# Mutational analysis of a minibinder against histidinol-phosphate aminotransferase

The surface covered by the binder on bacterial histidinol-phosphate aminotransferase combined a short helical segment, an adjoining loop, nearby strands and a helix toward the start of the target sequence. The binder was a helical miniprotein of 86 residues. All structures and effects on binding described here were computed, so they are plausible estimates and not laboratory measurements.

Target sequence: MGYAIARPDIIDAMNRVREPFNVNSVAQAAALAALQDQEHLRRAVELNRQGLEYFYQHFERLGLSYVRSEANCVMVDLGRDSQPVFQALLRKGVIVRTGHIFGLPTYLRITTGKPEENERFICALEEVLQA

Starting binder: SNEAYYAKAFKELSEEALEESASEETTKYVIRAGFYFLGFMALLEEVENNPNLSEKEKEKYIKEIEKYIEELLKAMREYVEELKHH

Backbone model:
């Protein structure tokens, strides 16, 4: 059970600084496999894919640059300090993260959720950006 | 575990890489490395808070995960050094 959490091939991929690798999806799959819930895993993966595509479509509509993701979250560039936007979203009950830990202070990091949560985020973001 | 220490080290290396090169390539690298980092931090939390693991098992898995975090930070350090000599 424990060895499903982290795999040696993940470490090898990380030493290749130029090759993309989806560590969050692999780590999540290993953790869920250790909990023996394979059907929940398949649904979570599909919901994540749909959520990311939903975000990409709306970021493009809003004229925002983003980095496509193989994980359960996405980084979007607001083109301005993300801290005030983070605070405004929080006041609307929408919880995101900033890119400051990545050294990217104009970025937000958004985790995909249920479709209604994704819609709430996009609506709130649009309201904040228009104010 | 040394989660705050690791978070600080990751942030400093990310900022140093972006300071050396503000290219799209460096930004994508930092984001990808950051997703690896966050994945390992999530694994640490899962192990530390897992009621089905003995203290001996927790110590073993935490040690393994911390080894992976240290390898990630080492790779980032090497990447930063590569950028400086470019």
């Amino acid at each position: 059970m424990g060895y499903a959490i982290a795999r040696p091939d993940i470490i090898d991929a990380m030493n290749r600084v130029r090759e993309p690798f989806n560590v969050n999806s692999v780590a999540q799959a290993a953790a869920l496999a250790a909990l023996q819930d394979q059907e929940h895993l398949r649904r979570a993966v599909e919901l994540n894919r749909q959520g990311l595509e939903y975000f990409y479509q709306h970021f493009e509509r809003l004229g925002l640059s983003y980095v496509r993701s193989e994980a359960n979250c996405v980084m979007v560039d607001l083109g301005r300090d993300s801290q005030p936007v983070f605070q405004a979203l929080l006041r609307k009950g929408v919880i995101v993260r900033t890119g400051h830990i990545f050294g990217l202070p104009t970025y937000l990091r958004i985790t995909t959720g249920k479709p209604e949560e994704n819609e709430r985020f996009i609506c709130a973001l649009e309201e904040v950006l228009q104010a | 575990s040394n989660e705050a220490y690791y978070a600080k080290a990751f942030k400093e290396l990310s900022e140093e890489a972006l300071e050396e090169s503000a290219s799209e390539e460096t930004t994508k690298y930092v984001i990808r490395a950051g997703f690896y980092f966050l994945g390992f931090m999530a694994l640490l939390e899962e192990v530390e808070n897992n009621p089905n693991l003995s203290e001996k098992e927790k110590e073993k898995y935490i040690k393994e995960i911390e080894k992976y975090i240290e390898e990630l930070l080492k790779a980032m350090r090497e990447y930063v050094e590569e950028l400086k000599h470019h």

In the starting model, the binder's first helix lay along target Ile101, Phe102, Gly103 and Leu104. Its second helix also met Phe102 and Leu104, and extended over target Val67, Cys73, Met75 and Arg109 to Met14, Phe21 and Val23. The third helix touched target Met14. Each step was made on, and compared with, the best design up to that point, called the baseline.

## 1. F10Y

The F10Y mutation was predicted to impair binding. In the first helix, binder Phe10 had rested against target Ile101 and Phe102, a nonpolar pair well suited to an aromatic ring. Tyrosine kept the ring and added a hydroxyl, which may have been awkward to accommodate there. The variant could not be placed reliably on the target, so that explanation remained an inference. Phe10 was retained.

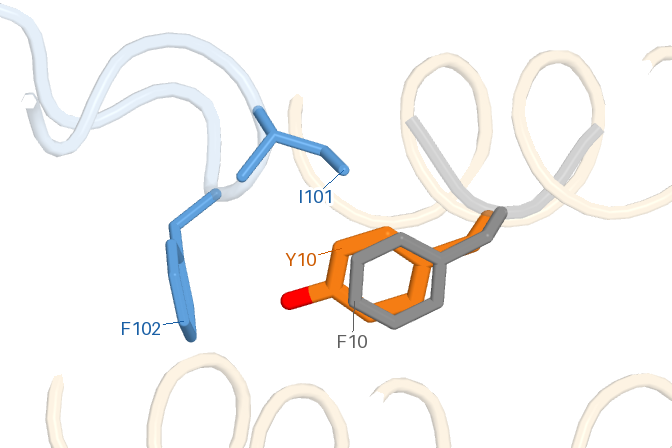
F10Y beside target Ile101 and Phe102, with the old side chain in gray, the new one in orange and target residues in blue. The close-ups each come from a single predicted structure, whose polar contacts are dashed; the text follows the consensus of the predictions, so the two can differ.

## 2. K11M

Predicted affinity fell with K11M. Binder Lys11 had leaned on target Ile101, and methionine offered a similarly long, flexible side chain without the charge. Such an exchange can suit a nonpolar neighbor, but here the binding geometry became uncertain. The earlier contact did not explain the loss, and the baseline was unchanged.

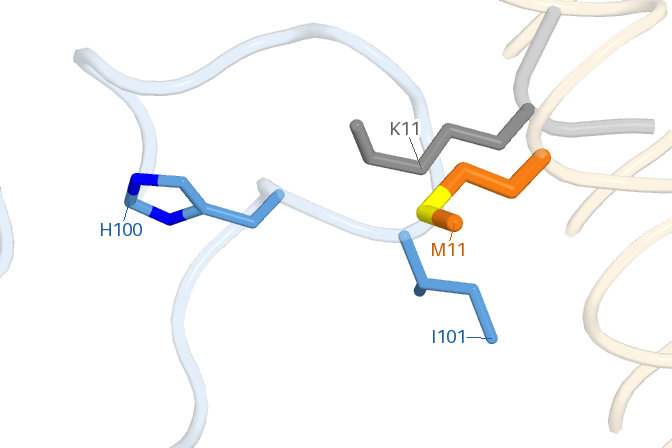
K11M with target His100 and Ile101.

## 3. Y68H

Y68H, in the third helix, gave a predicted gain. Binder Tyr68 had made no consistent contact with the target, whereas His68 lay against target Val23. The smaller ring may have let this helix settle more comfortably, although the binder as a whole also moved, and the benefit could not be assigned to the Val23 contact alone. His68 entered the baseline.

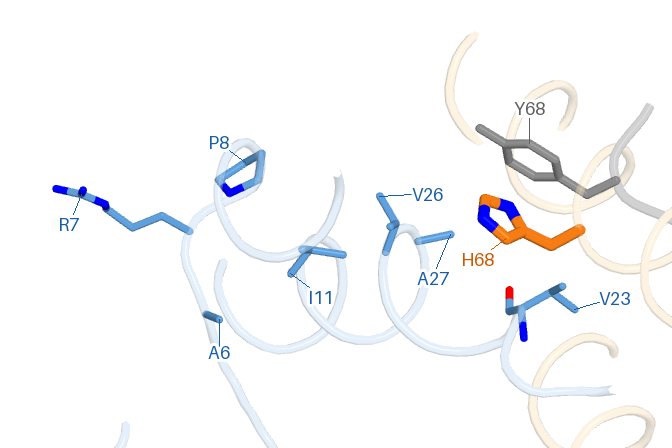
Y68H with nearby target residues, including Ile11, Val23, Val26 and Ala27.

## 4. K11S

K11S left predicted affinity essentially unchanged. The packing of binder Lys11 against target Ile101 gave way to a hydrogen bond between Ser11 and the backbone of that residue, with some repositioning of the binder. A short hydroxyl side chain can reach a backbone group only at close range, and it offers little nonpolar surface. The new bond may therefore have just compensated for the lost packing. The baseline kept Lys11.

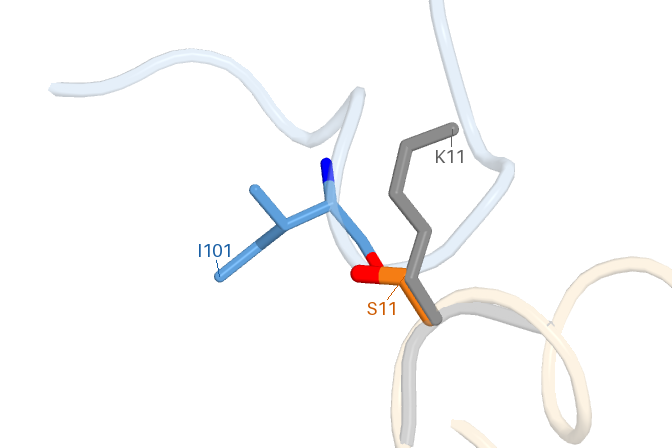
K11S near target Ile101, with the old binder superimposed on the new pose.

## 5. Y29N and E71Y

The combination of Y29N and E71Y ranked worse. Binder Tyr29, in the second helix, had lain against target Phe21, while binder Glu71, in the third, had only grazed target Arg18. Asparagine removed an aromatic partner for Phe21, and tyrosine replaced a negative charge near the arginine with a bulky neutral ring. Either could have been costly, but the mutations were not separated and the variant yielded no dependable model of the complex. Neither was kept.

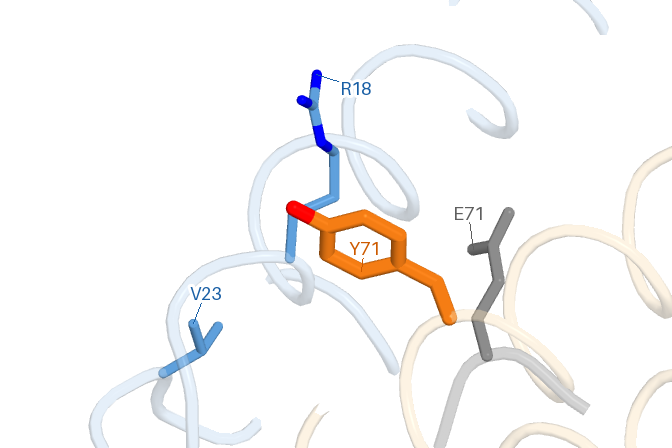
E71Y with target Arg18 and Val23.

## 6. E15D and E46K

Together, E15D and E46K caused a large predicted loss. Binder Glu15 had brushed target His100 and Gly103 from the first helix, and binder Glu46, in the second, had no regular partner on the target. The variant's position on the target was unresolved, and such marginal contacts did not account for so steep a drop. Aspartate is less favorable in helices than glutamate, and the lysine reversed a charge, but the contribution of each was unknown. Both glutamates stayed.

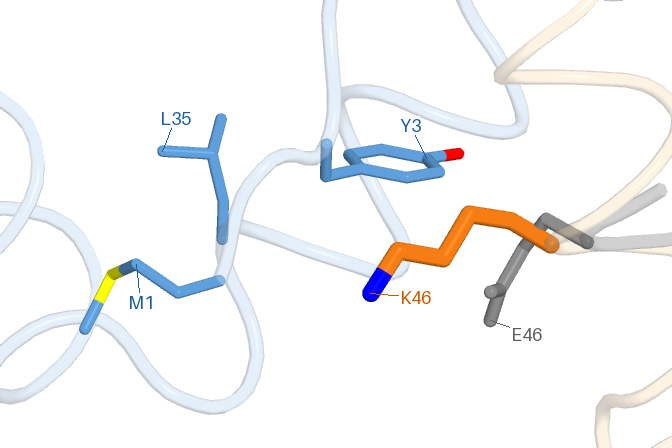
E46K with target Met1, Tyr3 and Leu35.

## 7. T27I

T27I was predicted to improve binding. Binder Thr27, in the second helix, had sat against Leu104 in the target's loop, and Ile27 kept that partner as the binder adjusted its position. Both side chains branch close to the backbone, but isoleucine has an ethyl group where threonine has a hydroxyl. The larger, wholly nonpolar side chain probably made a better match for the leucine. Ile27 was carried forward.

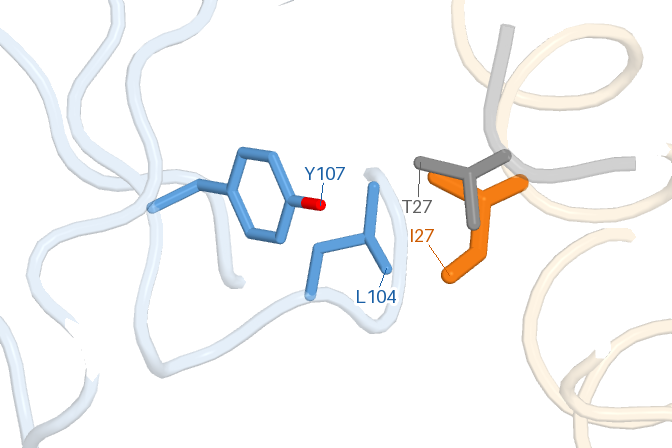
T27I with target Leu104 and Tyr107.

## 8. A7T

Predicted affinity rose with A7T. Neither Ala7 nor Thr7, in the binder's first helix, made lasting contact with the target. The binder shifted, and its Phe10 stopped packing against target Ile101. These contacts did not explain the gain, which may have been an indirect effect on how the helix sat. Thr7 became part of the baseline.

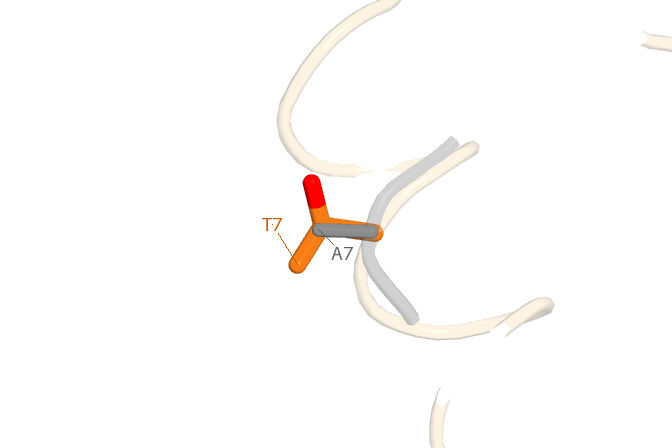
A7T, with no target residue close enough to be drawn.

## 9. K11T and V30I

The pair K11T and V30I ranked better. Binder Lys11 had only packed against target Ile101, while Thr11 both packed against it and formed a hydrogen bond to its backbone. In the second helix, binder Ile30 took over the contact of Val30 with target Phe102. The pose changed, and binder Phe10 regained its contact with Ile101.

Threonine carries a hydroxyl like serine's together with a methyl group, which plausibly allowed it to combine the interactions seen separately with serine and lysine. Isoleucine offered Phe102 slightly more nonpolar surface than valine. Neither mutation was tried alone, so the gain belonged to the pair, and both were adopted.

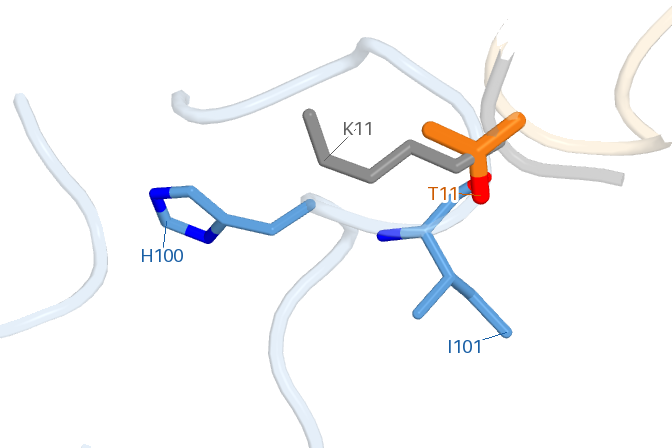
K11T with target His100 and Ile101.

## 10. R32K and L53F

R32K with L53F was predicted to be harmless but brought no clear benefit. Binder Arg32, in the second helix, had lacked a consistent target contact, whereas Lys32 reached target Ile5 in an altered pose. Binder position 53, in a loop, had no stable contact as either leucine or phenylalanine. The positive charge was conserved at 32, and the added contact apparently counted for little, unless the loop mutation offset it. The baseline was left as it stood.

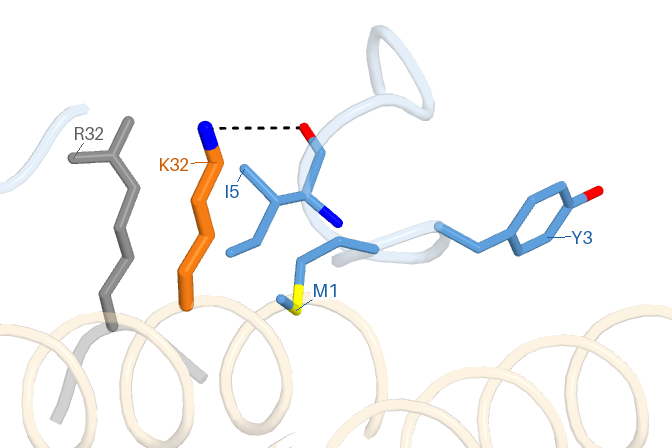
R32K with target Met1, Tyr3 and Ile5.

## 11. F10D

F10D sharply lowered predicted affinity. Binder Phe10 had covered target Ile101 and Phe102, and with Asp10 no trustworthy binding arrangement emerged. Aspartate removed the ring and introduced a short, charged group that is costly to shield from water. Both features were probably ill suited to these nonpolar side chains, and the mutation was discarded.

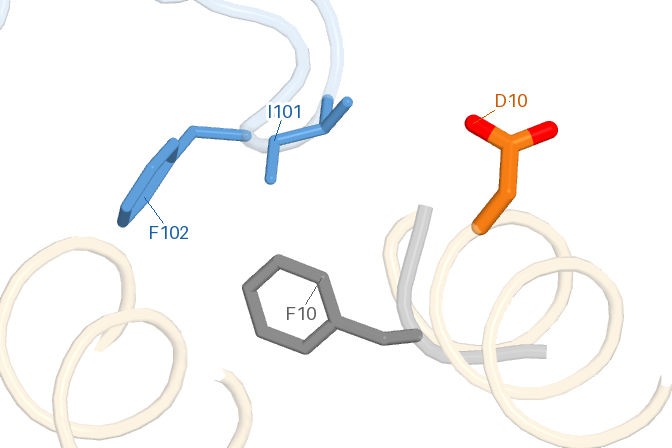
F10D near target Ile101 and Phe102, with the variant superimposed on the earlier design's pose.

## 12. F10Y on the updated baseline

Repeated on the updated baseline, F10Y ranked far worse. This time binder Tyr10 was modelled against target Ile101 and Phe102, the same partners as Phe10. However, the binder moved, its Ser14 lost contact with target Phe102, and its Lys28 parted from target Val67. Making room for the hydroxyl may thus have disturbed the fit elsewhere. With step 1 and the aspartate variant, this suggested that the site preferred a ring with no polar group. Phe10 again remained.

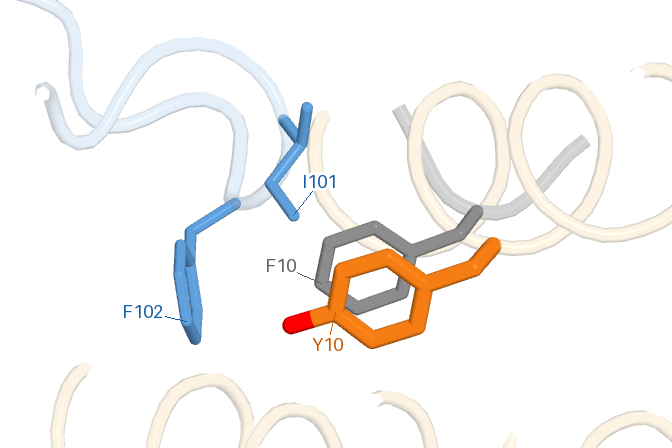
F10Y with target Ile101 and Phe102.

## 13. Y61W

Y61W made no appreciable difference to predicted binding. Binder Tyr61, in the third helix, had not engaged the target consistently, while the larger Trp61 met target Ser25 and Ala27 as the pose shifted. These small side chains may have offered too little surface to reward the indole ring. Tyr61 stayed in the baseline.

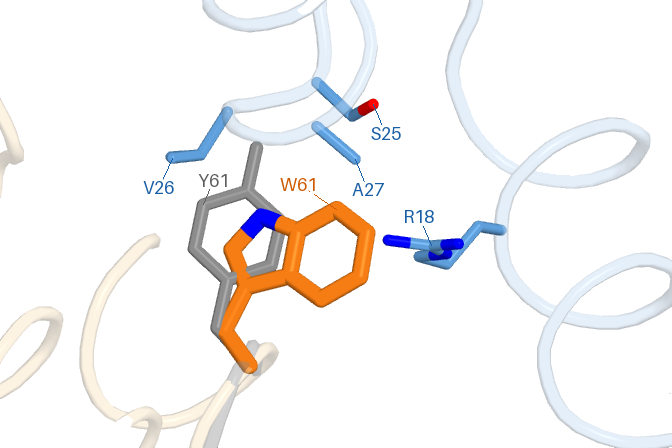
Y61W with target Arg18, Ser25, Val26 and Ala27, with the old binder superimposed on the new pose.

## 14. Y36I

The Y36I variant ranked about level with the baseline. In the starting design, binder Tyr36 had lain against target Met14, Phe21 and Val23 and had formed a hydrogen bond to the Phe21 backbone. By this step it only skimmed target Tyr3. Ile36 made no regular contact, and the binder moved again. The ring had presumably ceased to contribute much once the second helix sat differently. The mutation was not adopted.

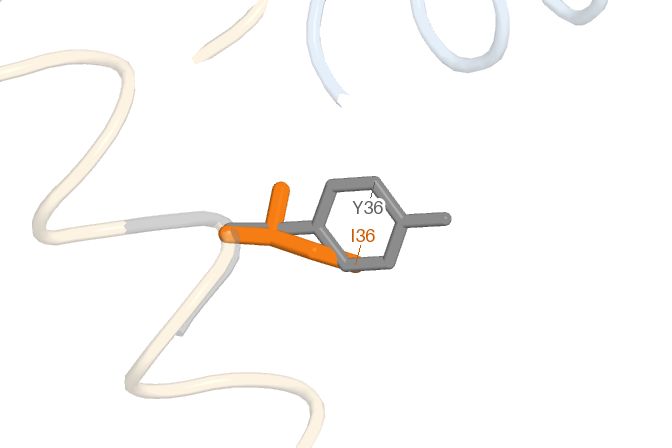
Y36I, with the old binder superimposed on the new pose and no target residue close enough to be drawn.

## 15. S14F

S14F was predicted to be very harmful. Binder Ser14, one helical turn from Phe10, had fitted against target Phe102, and the Phe14 variant could not be positioned with confidence. Although an aromatic ring might seem a good partner for Phe102, there was probably room only for a small side chain where the first helix approached the target. Ser14 was retained.

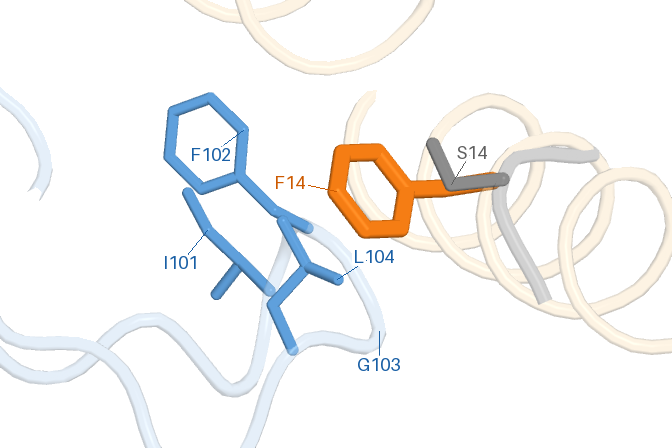
S14F near target Ile101, Phe102, Gly103 and Leu104, with the variant superimposed on the earlier design's pose.

## 16. F35R

A large predicted loss followed F35R. From the second helix, binder Phe35 had contacted target Ala71, Cys73, Met75, Phe102 and Arg109. Arg35 gave up those partners, instead lying against target Ser69 and forming a hydrogen bond to the backbone of target Arg68. The binder shifted, separating its Ser14 from target Phe102 and its Lys28 from target Val67. A positive charge was probably unwelcome in a mostly nonpolar site bordered by Arg109, and the new hydrogen bond did not appear to make up for the lost ring. Phe35 was kept.

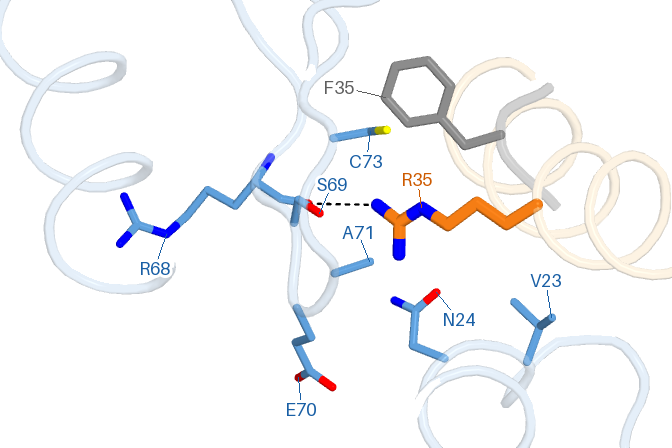
F35R with nearby target residues, including Arg68, Ser69, Ala71 and Cys73.

## The final design

The best design was the one reached in step 9, carrying A7T, K11T, T27I, V30I and Y68H. It ranked far better than the starting binder in predicted binding, and its interface was modelled with confidence.

Final binder: SNEAYYTKAFTELSEEALEESASEETIKYIIRAGFYFLGFMALLEEVENNPNLSEKEKEKYIKEIEKHIEELLKAMREYVEELKHH

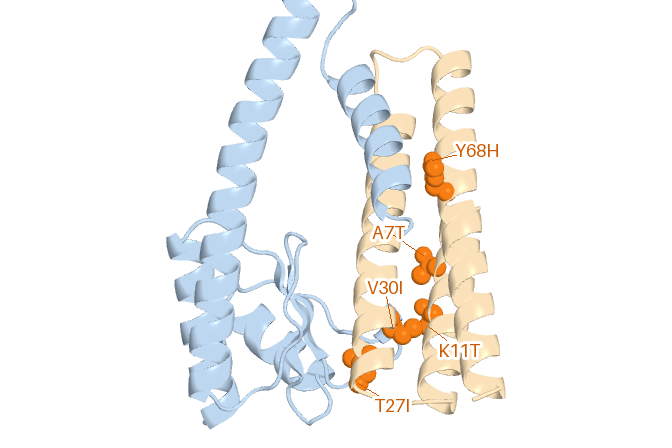
The final complex, with the target in pale blue, the binder in pale orange and side chains that differ from the start as orange spheres.

## What the predictions favored on this target

The modelled interface centered on target Phe102, which was surrounded by binder Phe10, Ser14, Ile30, Phe35 and Leu38. The predictions favored phenylalanine at binder positions 10 and 35, and a small side chain at 14. They also favored isoleucine at 27, against target Leu104. Threonine at 11, able both to pack on target Ile101 and to bond to its backbone, was favored in combination with isoleucine at 30.

Binder Leu18 and Ile31 added nonpolar contact around target Leu104, Lys28 met target Val67, and Phe40 and Leu43 covered target Ile10, though none of these was varied. Thr7 and His68 were each predicted to help, but neither was among the main final contacts. Added contacts at binder positions 32 and 61 brought no clear gain.

The predictions argued against a hydroxyl-bearing ring or a negative charge at binder position 10, methionine at 11, a bulky ring at 14 and arginine at 35. They also disfavored the pairs Y29N with E71Y and E15D with E46K. Overall, they favored preserving the close nonpolar fit around target Ile101, Phe102 and Leu104 and refining it with modest changes in side-chain shape.